# Designing a nanobody against RecX

The target is the regulatory protein RecX from Gallaecimonas kandeliae, possibly a single domain of it.

Target sequence: MLAQGWLDHYRYAESAVRRLLHKGYGPLRIQAELGQKGIPGPVGKAALEEAAPDWLEQAQNAYNRRFRDAAIQDKNDWAKRARYLASRGFEPAQIRAVLAKADRP

Starting nanobody, numbered sequentially along the chain: QVQLQESGGGVVGPGGSLRLACAFSGRTPRVPFWAWFRQTPGEERDFVAAITKGGKGTSYGDFVEGRFTITRDNAKNTVNLQMNFLKPEDTADYYCAALVIGPRGELKIYWGQGTQVTVSS

A model of the two together, with the target as the first chain:
């Protein structure tokens, strides 16, 4: 009975995850969007696990689409780029990894 | 047709333990998540626990209060429910459910036929 509603939720979650990954969103943003639609946590996590994204690659792609090869200019620029990636829903470790790579000489 | 098979139900005294298992009979399909429900006569099924394919997405019904643990054995494609400190109010039929992705991407929920757990003095 309740599990039938989870089937409908999974169908929605599967489609939403594909769309949100294509838009360059990270795991926190995708889970939040699913939660706002009333998708049970396990169902949303299942859909995300089935998509099997490489989160570092996803974060790197989002960074490259926005900043390309522009060198990080200063601490304020670094913080601005971190806030952008956070707004896309990436986790702090993912953000730090991407920015550490971009900040290499 | 593929069916879910529950096992491990039985009769146990208060404070006792049981381990339920759930597996597909026949060919093993792709299963993004599993869940356990329980039902007493005249009531709707209550959510007990769920687990994702990767094992990291677990959830439990409030009445579980840390007494049950759901785990997944990916090699055997089975899901287990370890039930500890059982109380008479845990007496119910326990049903396994699985969300299955078919070869063409079709989604289905399979239900087992249930396994009875009876906790009595």

Every structure and binding effect described here is a computed prediction, and none has been measured.

## CDR1 and its neighboring loops

The first design makes the swap F33R in the nanobody's CDR1, and it is expected to be a weaker binder than its parent, the starting sequence. F33 rests against the target's W6, V43 and A46, a nonpolar patch. The arginine version has no reliable modelled pose, but putting a charge on such a greasy surface is a plausible cost. The parent stays.

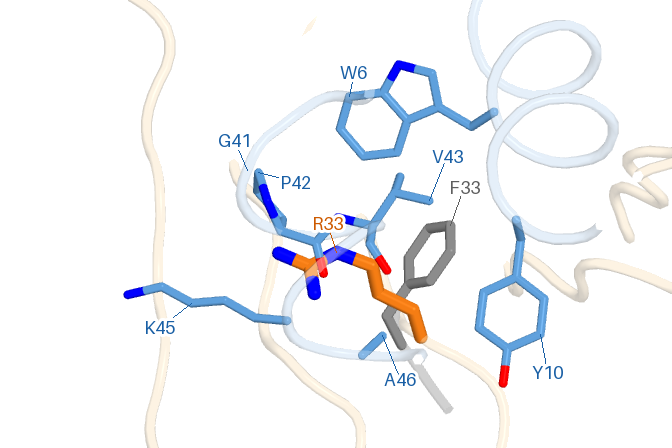
F33R laid onto the parent's pose near target W6, V43 and A46, with the old side chain in gray, the new one in orange and target residues in blue. Only one of the repeated predictions is pictured each time, with dashes for its possible hydrogen bonds; the description keeps to bonds found in a majority of the models.

R30T, also in CDR1, is predicted to destabilize the complex. The parent's R30 forms a salt bridge with target E50. Threonine is short and uncharged, so it cannot replace that pairing, although the model leaves its actual placement uncertain. R30 is kept.

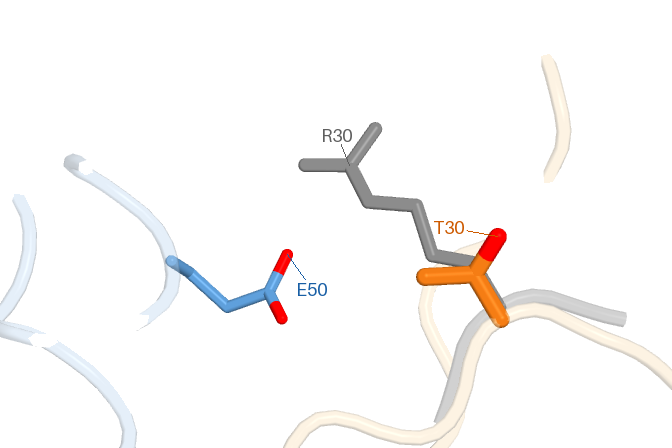
R30T beside target E50.

Combining T52I in CDR2 with L107F in CDR3 is expected to hurt badly. T52 lies against the target's P42, K45 and A46 and hydrogen bonds to E49, while L107 leans on target Y10 and R11. Isoleucine has no hydroxyl to offer, and phenylalanine needs more room than leucine. With two changes and no dependable pose, the blame cannot be divided, and both are dropped.

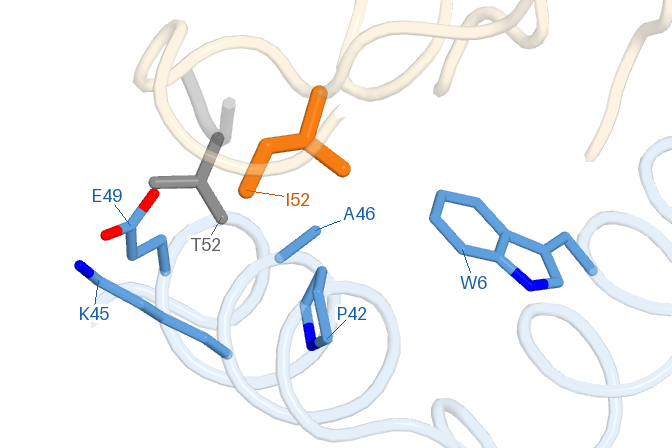
T52I among target P42, K45, A46 and E49.

T52R on its own is computed to be unfavorable. Arginine might seem a natural partner for the target's acidic E49, yet the design finds no convincing pose. Perhaps the space that holds a compact threonine against the target helix cannot take a long side chain.

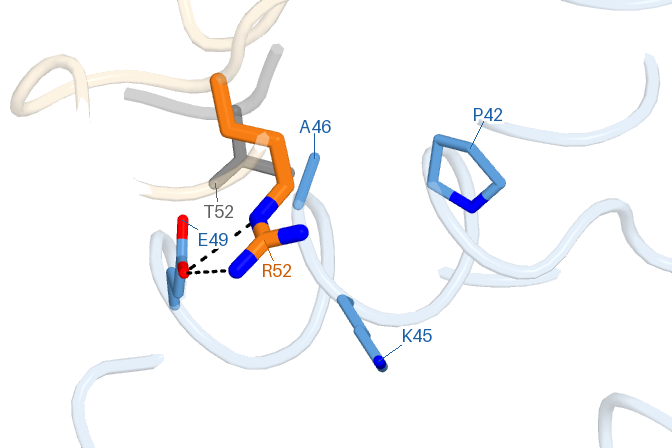
T52R with target P42, K45, A46 and E49.

The next design pairs P32M in CDR1 with L99I in CDR3 and is expected to be a much weaker binder. In the parent, both residues touch target Y10, and P32 also reaches E50. The swaps stay nonpolar, but one frees the backbone and the other moves a branch closer to it. Either could disturb the fit, and the predicted pose is too uncertain to say which.

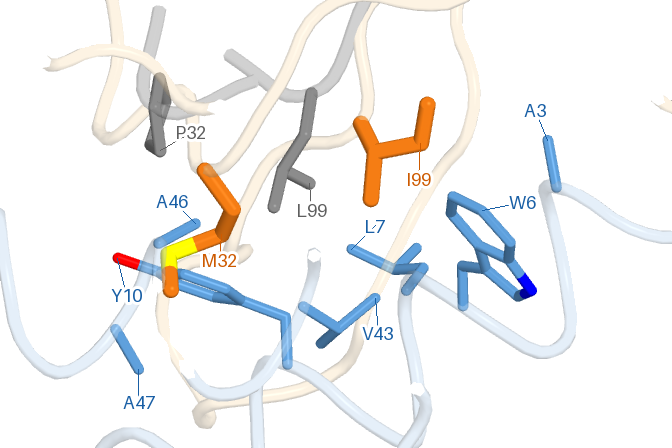
P32M and L99I laid onto the parent's pose, near target W6, L7, Y10 and A46.

P32G is predicted to destabilize the complex. Glycine removes the ring that meets target Y10 and E50, and it makes the loop more flexible. No trustworthy pose emerges, so lost packing and lost rigidity both remain possible explanations. Proline stays in the parent.

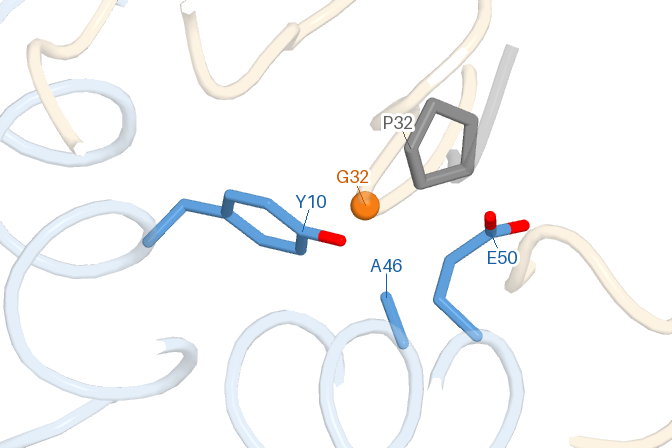
P32G laid onto the parent's pose beside target Y10, A46 and E50.

Back in CDR2, T52H is computed to be strongly unfavorable. Histidine can form hydrogen bonds, but its ring is much bulkier than the threonine that bonds to target E49. The model cannot place this design with confidence. All three replacements for T52 are larger than it, which suggests limited room, though the isoleucine comes with a second swap.

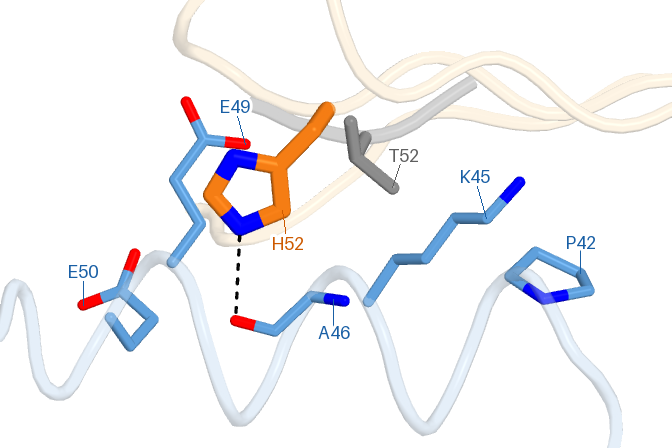
T52H near target P42, K45, A46, E49 and E50.

F33L is predicted to stabilize the complex. Leucine keeps phenylalanine's contacts with target W6, V43 and A46 and adds P42, while the nanobody's I101 gains a contact with target Y10. A smaller, more adaptable nonpolar side chain seems to settle into this patch better than a rigid ring. This design becomes the parent.

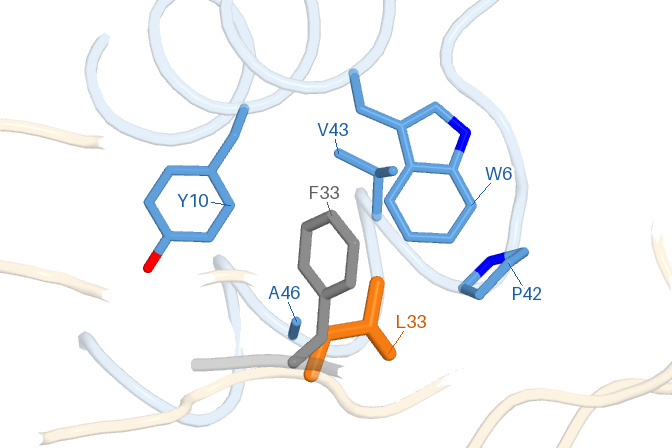
F33L among target W6, Y10, P42, V43 and A46.

## Around the target's Y10 and R11

Together, P32I and L107V are expected to leave binding about the same. I32 touches target Y10 and E50 just as proline does, and V107 keeps Y10 and R11 while adding L7. Proline is evidently not essential in this combination, but the extra contact brings no predicted gain, so the parent is unchanged.

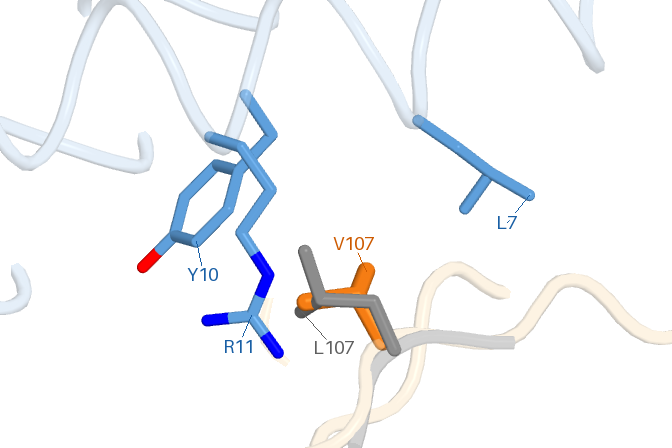
L107V beside target L7, Y10 and R11.

L33F with L107I is expected to hurt severely. The first swap restores the phenylalanine, giving up the leucine that fits against target W6, P42, V43 and A46. The second reshapes the side chain facing target Y10 and R11. Undoing F33L probably accounts for part of the loss, but without a credible pose the isoleucine's role is unclear. Neither is kept.

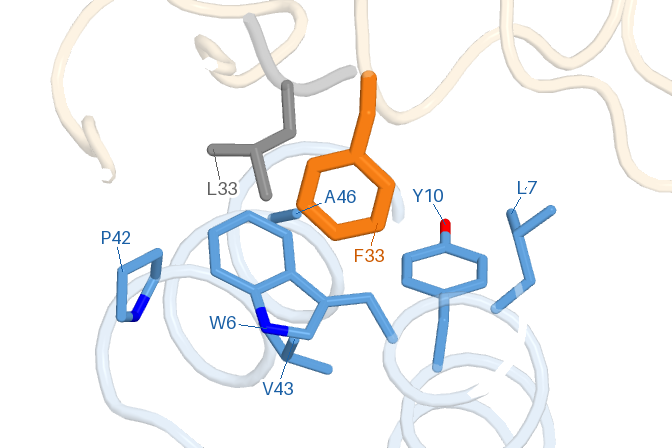
L33F with target W6, Y10, P42, V43 and A46.

L107A is computed to be roughly neutral. Alanine still touches target Y10, and a backbone hydrogen bond takes the place of packing against R11. Elsewhere, the nanobody's P32 slips off Y10. Position 107 apparently does not need a large side chain, though the parent retains its leucine.

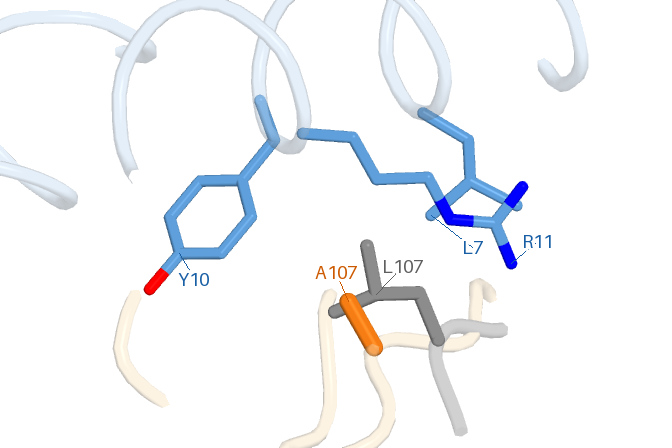
L107A near target L7, Y10 and R11.

## Toward the target's P42 and W6

In CDR2, S59T is predicted to leave the complex about as stable as before. Serine and threonine both sit against target P42, and the added methyl group finds no new partner. S59 stays.

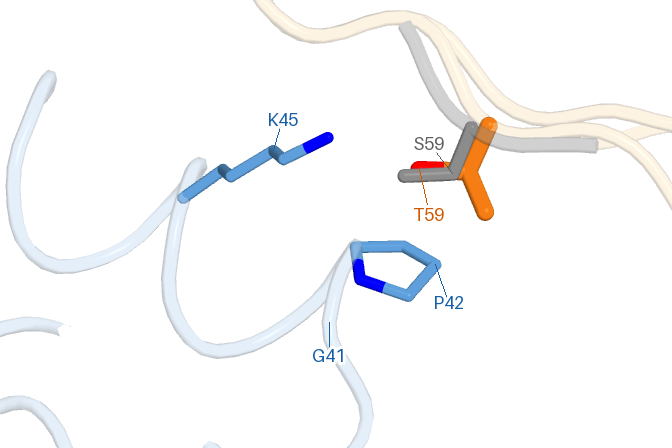
S59T beside target G41, P42 and K45.

A35V, at the end of CDR1, is expected neither to help nor to hurt. Valine meets target W6 just as alanine does. There seems to be space for the larger side chain but little reward for filling it, and the swap is not carried forward.

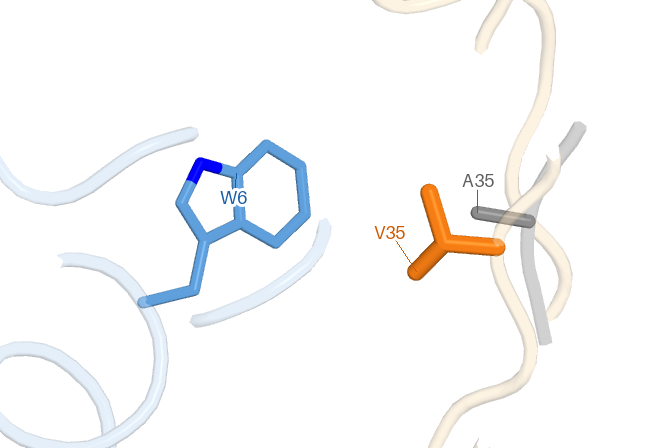
A35V against target W6.

The CDR2 swap T58K is also computed to be about neutral. T58 only grazes target K45, and the lysine makes no lasting contact with the target. A side chain at the fringe of the interface probably has little to gain or lose. The parent keeps threonine.

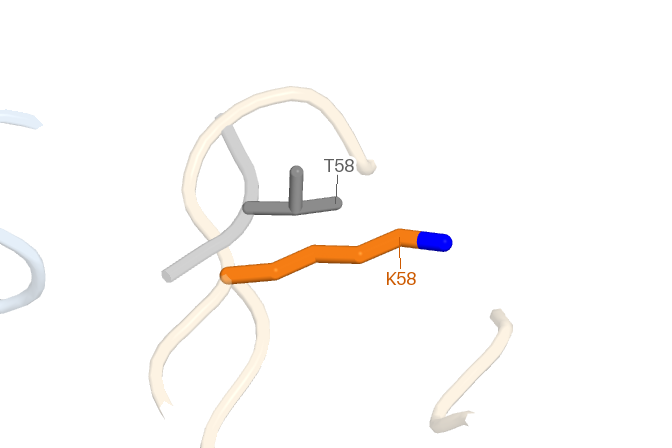
T58K, with no target residue close enough to be drawn.

L33T is expected to give a weaker binder. Threonine abandons leucine's nonpolar patch around target W6 and hydrogen bonds to target E50 instead, and the whole pose shifts. The nanobody's framework residues F37, E44 and R45 pick up contacts with target L7, L2 and A3, respectively. Meanwhile, its R30 loses the salt bridge to E50, and its P32 loses both Y10 and E50. Along with the arginine result, this suggests that a nonpolar residue at 33 holds CDR1 in place. L33 stays.

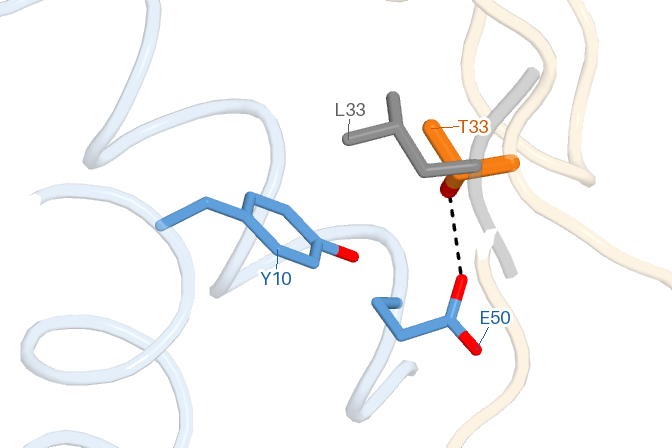
L33T near target Y10 and E50, with the old binder laid onto the new pose.

## The acidic pair and the CDR3 face

K53R in CDR2 is predicted to stabilize the complex. In the current parent, K53 makes a backbone hydrogen bond to target E49, whereas R53 forms a salt bridge with target E50. The starting design's lysine also makes that bridge, so arginine's longer reach and broad charged tip may simply hold it more readily. Although the nanobody's F37 loses touch with target L2, this design becomes the parent.

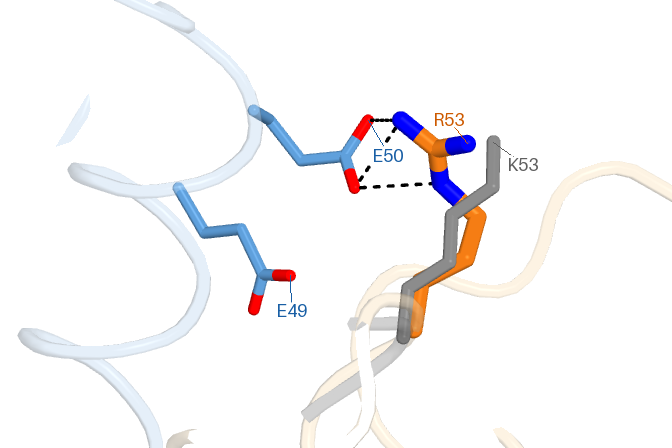
K53R beside target E49 and E50.

Two CDR3 swaps, L99Y and I109F, are together computed to be unfavorable. Y99 keeps leucine's packing on target L7 and Y10 and adds hydrogen bonds to the backbone of W6 and L7. F109 retains target L7 but loses isoleucine's contact with A3. Two aromatic rings may crowd this face of the helix, though neither is tested alone. New hydrogen bonds do not guarantee a gain, and both swaps are dropped.

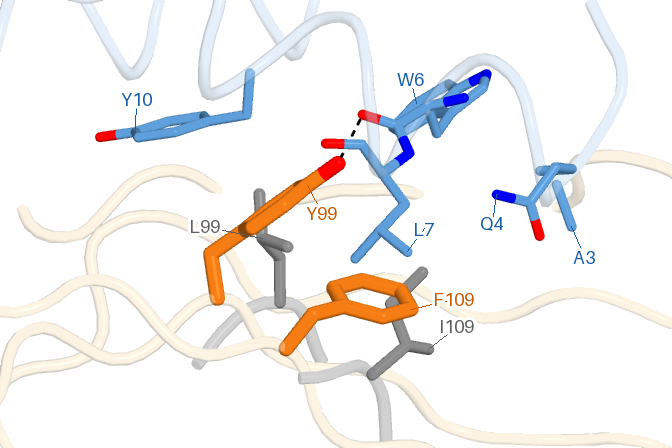
L99Y and I109F along target A3, Q4, W6, L7 and Y10.

The design with P32L in CDR1 and G105Y in CDR3 is expected to be a stronger binder. L32 preserves proline's contacts with target Y10 and E50. G105 has no consistent partner, while Y105 makes a backbone hydrogen bond to target R11, and the nanobody's L99 lets go of target L7. The gain could come from a better fit at 32, a steadier CDR3 or both. The pair passes into the new parent.

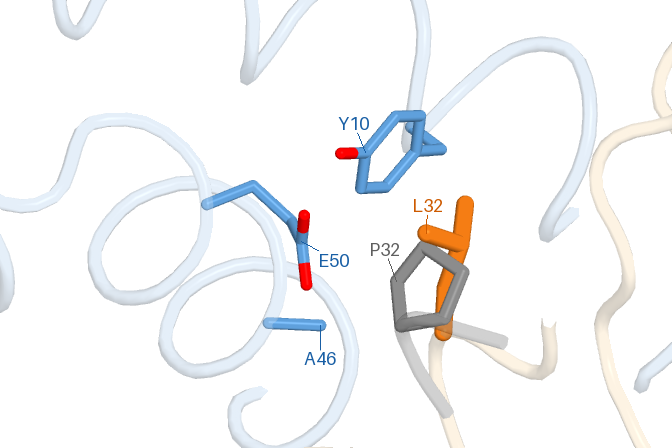
P32L beside target Y10, A46 and E50.

G55R in CDR2 is expected to hurt. G55 only brushes target E49, and the arginine forms no stable contact despite that nearby negative charge. The nanobody's L33 also loses target A46. Glycine may permit a loop shape that arginine strains, though the contacts do not establish this. The parent stands.

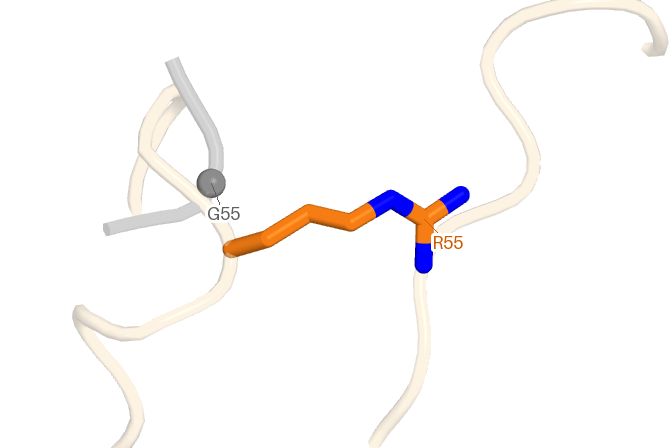
G55R, with no target residue near enough to be shown.

## What RecX wants from a binder

The best design overall carries P32L, F33L, K53R and G105Y. It is predicted to be a much stronger binder than the starting nanobody, with moderate confidence in the modelled interface.

Final sequence: QVQLQESGGGVVGPGGSLRLACAFSGRTPRVLLWAWFRQTPGEERDFVAAITRGGKGTSYGDFVEGRFTITRDNAKNTVNLQMNFLKPEDTADYYCAALVIGPRYELKIYWGQGTQVTVSS

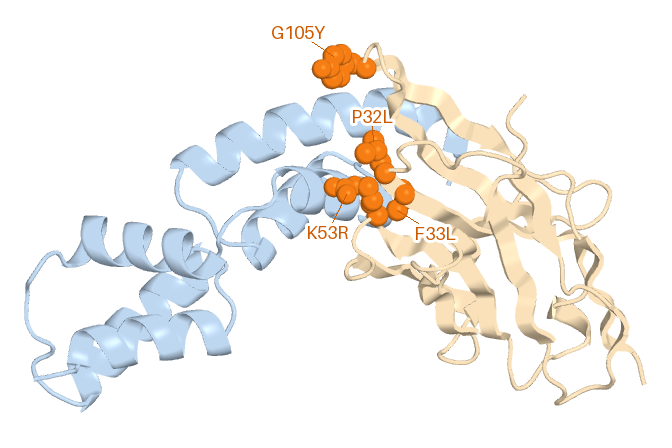
The whole final complex, with the target in pale blue, the nanobody in pale orange and side chains that differ from the start as orange spheres.

The predictions favor a nonpolar center. The target's W6, P42, V43 and A46 are best served by leucine at nanobody position 33, with A35, F37, F47 and A50 packing around it. Phenylalanine at 33 does less well, and charged or polar residues there are best avoided.

At the target's acidic E49 and E50, the predictions favor arginines at nanobody positions 30 and 53 for salt bridges, and a compact threonine at 52 for a hydrogen bond. Positive charge pays only where it fits: arginine at 52 or 55 is computed to be unfavorable, and lysine at 58 adds nothing.

Along the target's A3, L7, Y10 and R11, the favored design uses aliphatic side chains at nanobody positions 32, 99, 107 and 109. L32 and Y105 are supported as a pair, while glycine at 32 and the aromatic pair at 99 and 109 are predicted to weaken binding. Positions 35 and 59 tolerate small changes, and 107 can shrink. The predictions favor keeping the nonpolar center snug and both salt bridges to target E50 within reach.